Designing a minibinder against a YpoC family protein

The target was a YpoC family protein, or possibly one domain of it: MRIPFFYDMLFKGDSSLLATWPWQEEDPVLPYLWEERQQIRTAFHRRQSEQAKGLMLHAVSAFIDHMVWTANRPVRTLSPVELTSELQALPFAPLNLQERLKYIFRQPDRYISFIQLDNLQEELTKKLAVYHRMKKSLPAGKPLTPPEA

The starting design was a 70-residue minibinder: MTLIERYKKQEKKLFKASVKADTQLLDIGTQYDDGKVTFKQADKLIAKVMKKLDKTYDKYEKLLKAVEAQ

All structures and effects on binding described here were computed, and none has been checked by experiment.

1. The first mutant combined L26V in the binder's first helix with D43S in its second, and it was predicted to bind far worse than the starting design. L26 had rested against the target's I112 and Q116, and D43 had formed a salt bridge with the target's R41. Valine is shorter than leucine and less comfortable in a helix, while serine has no charge to offer an arginine. Either loss could have mattered, but the mutant had no reliable bound structure to show which. The starting design stayed.

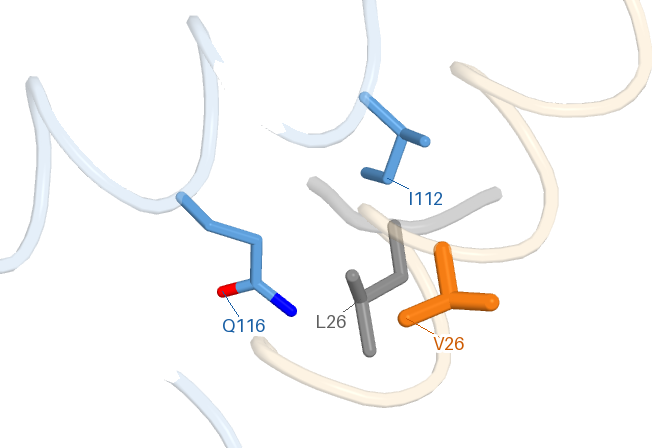
L26V beside the target's I112 and Q116, with the old side chain in gray, the new one in orange and target residues in blue. Dashes in these pictures mark polar contacts in a single prediction; the discussion ignores those that don't recur across predictions.

2. With G29A in the first helix and M50K in the second, predicted affinity was higher. G29 had only grazed the target's Y111, I112 and I115, whereas alanine's methyl group nestled against them. M50 had hardly reached the target's N119 and E122, whereas lysine lay along E122 and formed salt bridges with it and with D118, although it also came near the positive R37. Elsewhere, the binder's Y32 lost its packing on the target's F44, and the binder's D54 no longer sat close to the like-charged E122. Filling a small gap and answering an acidic patch were both plausible gains, and the credit could not be divided. This became the best design so far, and both edits were carried forward.

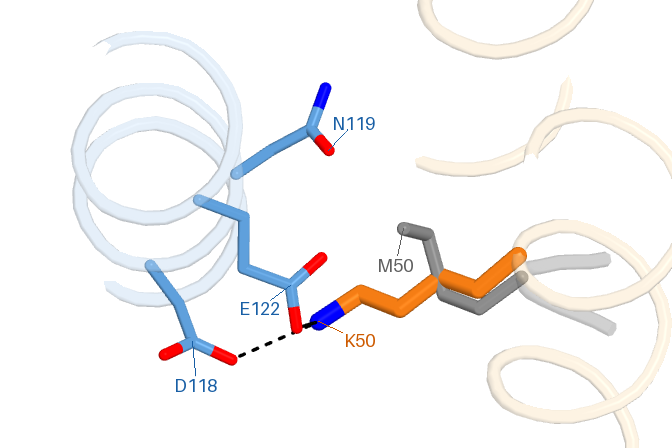
M50K with the target's D118, N119 and E122.

3. F39K and K50D, both in the second helix, were predicted to be very harmful together. F39 had laid its ring against the target's R41, H45 and Y111, and lysine would replace that broad surface with a positive charge near an arginine. At position 50, aspartate would face the target's acidic D118 and E122, turning attraction into repulsion. These explanations were inferences, since no dependable complex emerged. Neither edit was kept.

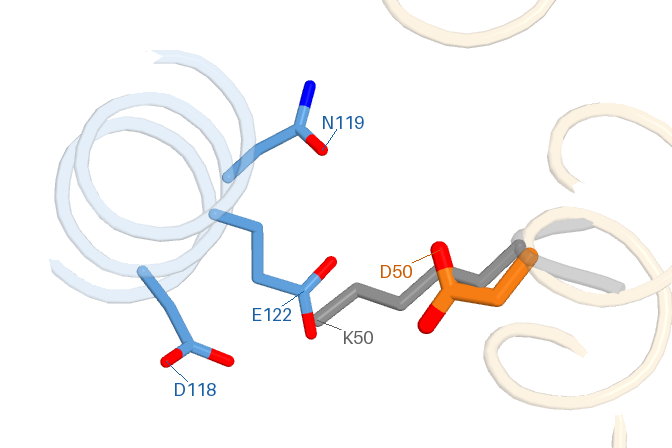
K50D near the target's D118, N119 and E122, with the mutant laid onto the earlier design's pose.

4. The next mutant paired L26V with A29V, and its predicted affinity was far lower than that of the best design so far. The binder's L26 and A29 had sat about a turn apart, together covering the target's Y111, I112, I115 and Q116. Valine would shorten the reach of the first and might overfill the space at the second, besides putting two beta-branched residues close together in a helix. The model gave no trustworthy placement for this mutant, and it was dropped.

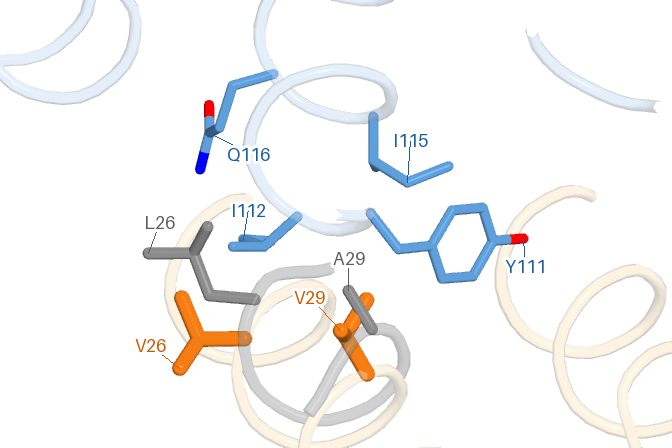
A29V and L26V with the target's Y111, I112, I115 and Q116.

5. A mutant with D22K in the first helix and F39T in the second was predicted to bind much worse. D22 had made a salt bridge with the target's R100 and a hydrogen bond with its N119, so lysine would bring a like charge to that arginine. Threonine would cover little of the surface that F39 had occupied on the target's R41, H45 and Y111. With no convincing bound structure, the blame could not be assigned, and both edits were discarded.

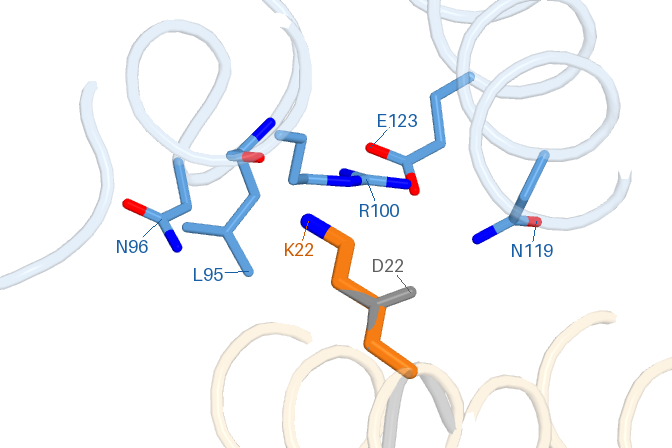
D22K among the target's L95, N96, R100, N119 and E123, with the mutant laid onto the earlier design's pose.

6. E11P and K50L together were predicted to be severely harmful. E11 had made no lasting contact with the target, but it sat within the first helix, where proline removes a backbone hydrogen bond and tends to cause a kink. Leucine at 50 could not replace the salt bridges to the target's D118 and E122. The starting design had docked with an uncharged methionine there, which made proline a reasonable suspect for this mutant's failure to dock reliably. The best design so far was unchanged.

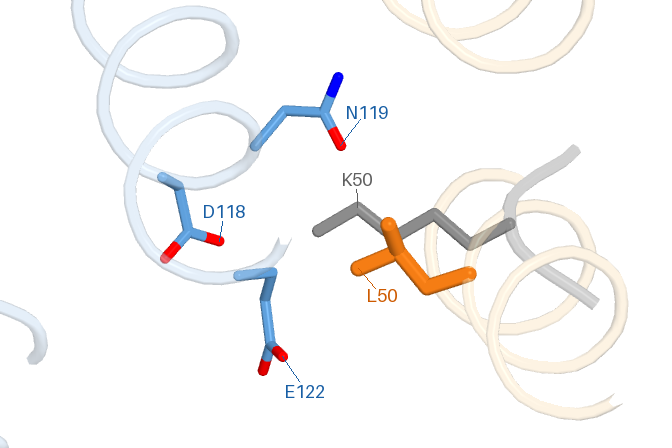
K50L with the target's D118, N119 and E122.

7. Predicted affinity was far lower with I46Y and D54Q, both in the second helix. Tyrosine kept isoleucine's packing on the target's I115 and added a hydrogen bond to its D118, while glutamine gave up the salt bridge to K126 and only brushed that residue and E122. The binder's K50 lost its bridge to D118, moved away from R37 and hydrogen-bonded to N119 instead. The binder's E61 also lost its bridge to the target's R133. The bulky ring may have disturbed its neighbors at a cost that the new hydrogen bonds did not repay. The mutant was set aside.

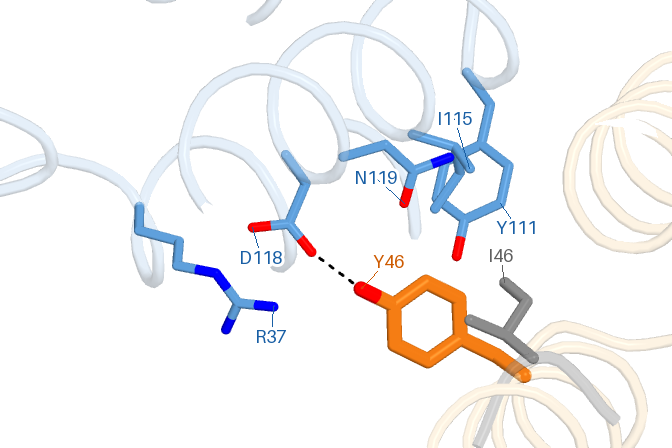
I46Y with the target's R37, Y111, I115, D118 and N119.

8. D54L and E61D, further along the second helix, were predicted to be harmless, leaving affinity about the same. Leucine lost the salt bridge to the target's K126 and scarcely touched it, and the shorter aspartate no longer reached the target's R133. Those bridges therefore seemed dispensable, perhaps because water competes well for exposed charges. This also cast more suspicion on the tyrosine in the previous mutant. With no gain, the edits were not adopted.

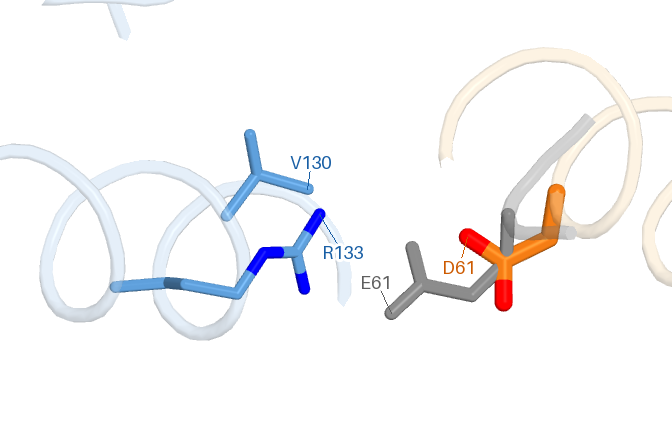
E61D with the target's V130 and R133.

9. The mutant carrying D22L and E61I was predicted to bind far worse. The binder shifted on the target, and leucine 22, without aspartate's links to R100 and N119, lay against the target's L57. Isoleucine 61 made no steady contact in place of the bridge to R133. The binder's Y32 also lost its hydrogen bond to the backbone of the target's H45, and the binder's L64 left the target's V130. The damage thus extended beyond the edited sites and could not be pinned on either one. Neither was retained.

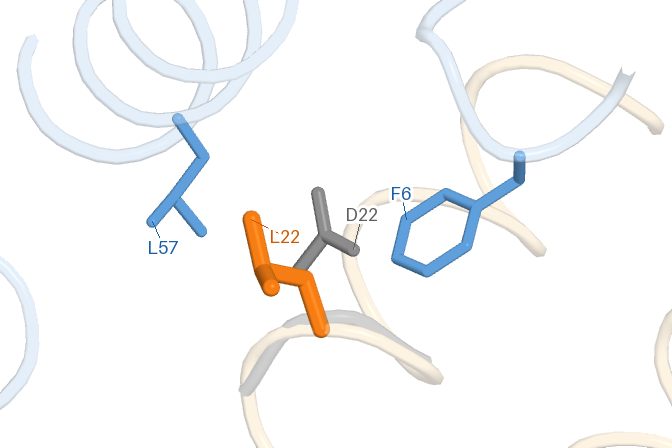
D22L with the target's F6 and L57, with the old binder laid onto the new pose.

10. Y60S and E61R, neighbors in the second helix, left predicted affinity essentially unchanged. Neither tyrosine nor serine at 60 held a contact with the target. Arginine at 61 lost the bridge to the target's R133 and found no other partner. That even a charge reversal was tolerated suggested that position 61 contributed little. The best design so far stayed in place.

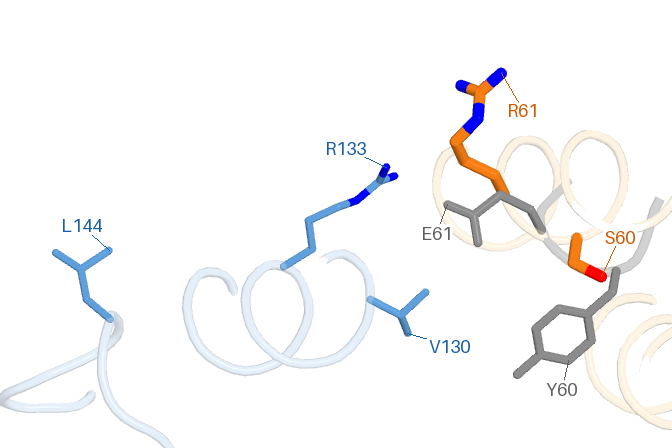
E61R and Y60S with the target's V130, R133 and L144.

11. T30S in the first helix and A42S in the second were together predicted to be helpful. Serine 30 only skimmed the target's I112, as threonine had, and serine 42 only skimmed its Y111, as alanine had. Nearby, the binder's Y32 regained its packing on the target's F44. A subtle settling of the helices may have helped, but the contacts at the edited sites did not explain the gain. Both serines were carried forward in the new best design so far.

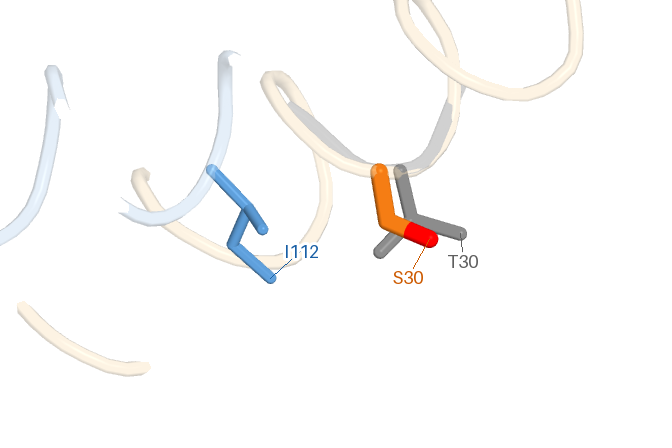
T30S beside the target's I112.

12. When D22L was combined with K40E, predicted affinity was lower. Aspartate 22 had bridged to the target's R100 while sitting near its like-charged E123, and leucine exchanged both interactions for packing on R100 and N119. In the second helix, K40 had had no regular partner, and glutamate gained a hydrogen bond to the target's H45. The binder's K65 also moved away from the target's positive R133. The lost salt bridge was a possible cost, though this pair could not establish it. The mutant was not kept.

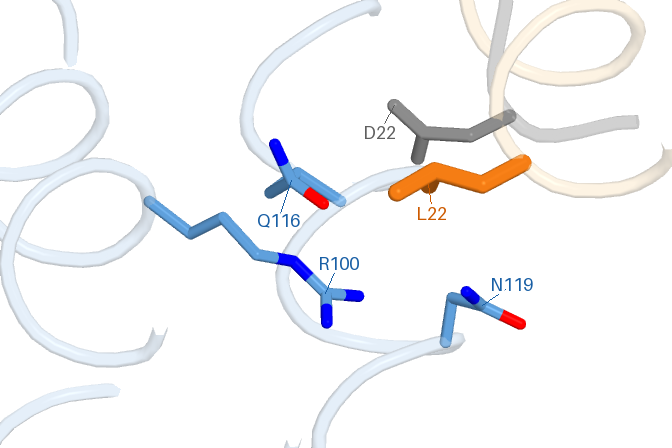
D22L with the target's R100, Q116 and N119.

13. K40E with L53D, both in the second helix, was predicted to be harmless. Glutamate 40 again hydrogen-bonded to the target's H45. L53 had made no steady contact, and aspartate only just reached the target's K126. Meanwhile, the binder's D54 lost its bridge to K126, and its K65 stopped packing on the target's R133. These small exchanges brought no net benefit, so neither edit went forward.

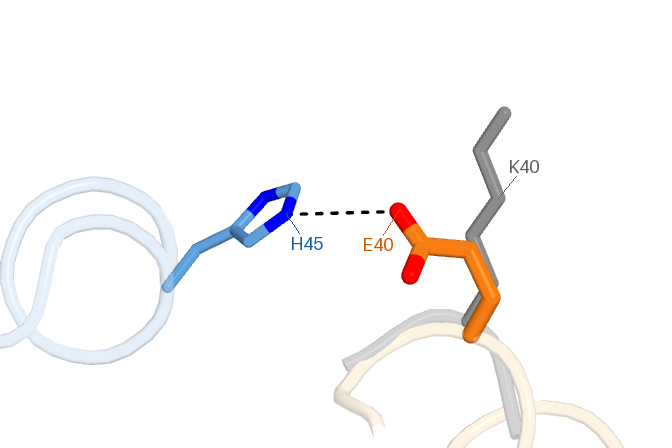
K40E beside the target's H45.

14. Two edits in the first helix, F15H and Y32N, gave a mutant predicted to bind much worse. Histidine still rested on the target's L95, as phenylalanine had. Y32, however, had packed against the target's F44, R47 and Y111 and hydrogen-bonded to R47 and the backbone of F44 and H45, and asparagine kept only the packing on Y111. The neighboring D33 also lost its packing on the target's Y111 and its hydrogen bonds to the backbone of Y111 and I112. New contacts from the binder's L25, F39 and S42, to the target's N119, F44 and Y111 respectively, did not compensate. Losing the tyrosine's ring and reach was the likelier cause, and the mutant was dropped.

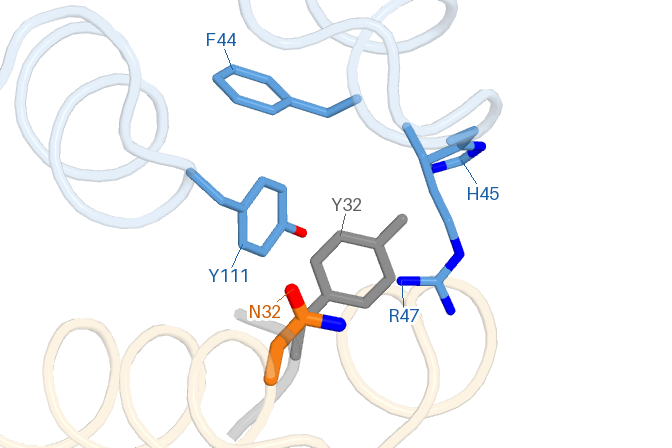
Y32N with the target's F44, H45, R47 and Y111.

15. F39K paired with D54L was predicted to be very harmful. The binder took up a different position, in which lysine 39 had no stable contact in place of the ring's packing on the target's R41, H45 and Y111. Leucine 54 lay against the target's L10, having left K126. Because D54L had been tolerated in mutant 8, and every mutant lacking F39 had fared badly, the missing ring was the stronger suspect. The best design so far was retained.

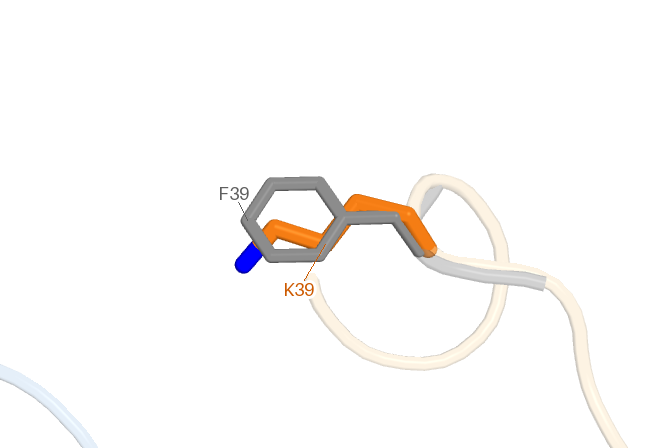
F39K, with the old binder laid onto the new pose and no target residue close enough to be drawn.

16. With D22L and L53D, the binder was predicted to bind about as well as the best design so far. Leucine 22 again traded the bridge to the target's R100 for packing on R100 and N119. Aspartate 53, like the leucine before it, held no contact, and the binder's D54 lost its bridge to the target's K126. The bridge at 22 was therefore not indispensable, and the effect of D22L appeared to depend on its companions in a way the contacts did not explain. These edits were not adopted.

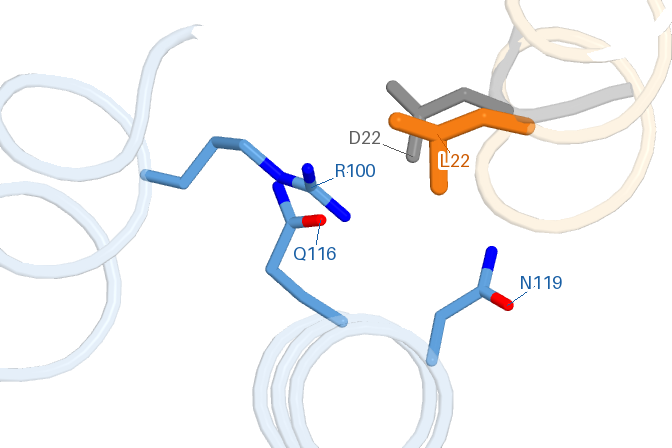
D22L with the target's R100, Q116 and N119.

The best design overall was mutant 11, which carried G29A, T30S, A42S and M50K and was predicted to bind better than the starting design: MTLIERYKKQEKKLFKASVKADTQLLDIASQYDDGKVTFKQSDKLIAKVKKKLDKTYDKYEKLLKAVEAQ

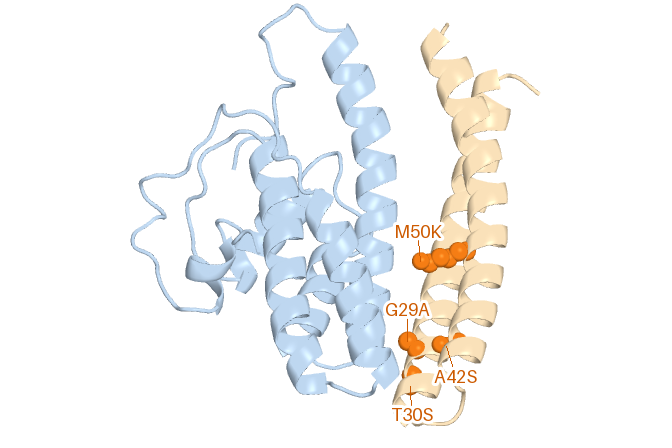
The whole final complex, with the target in pale blue, the binder in pale orange and the side chains that differ from the start as orange spheres.

Because the edits came in pairs, the lessons about single positions remained inferences. The predictions favored an interface built around the target's Y111, I112 and I115 and the adjoining R41, F44, H45 and R47. There the binder was best served by tyrosine at 32, for both packing and hydrogen bonding, and phenylalanine at 39. Modestly sized nonpolar side chains completed the patch, with leucine at 26, alanine at 29 and isoleucine at 46. The serines at 30 and 42 were favored as a pair, for no clear reason.

Around that patch, the predictions favored complementary charges, notably lysine at 50 facing the target's D118 and E122. The binder's D33, never edited, paired with the target's R110 and held the backbone of Y111 and I112, while D43 paired with R41. Aspartate at 22, opposite R100, was the safer choice, although leucine was tolerated in one setting. Binder positions 53, 54, 60 and 61 were more forgiving, and the bridges from 54 and 61 to the target's K126 and R133 could be lost with little predicted cost.

The predictions argued against replacing the aromatic residues at 32 and 39 with polar or charged ones, using valine at 26 or 29, enlarging 46 to tyrosine, reversing the charge at 22 or 50, and placing proline inside a helix.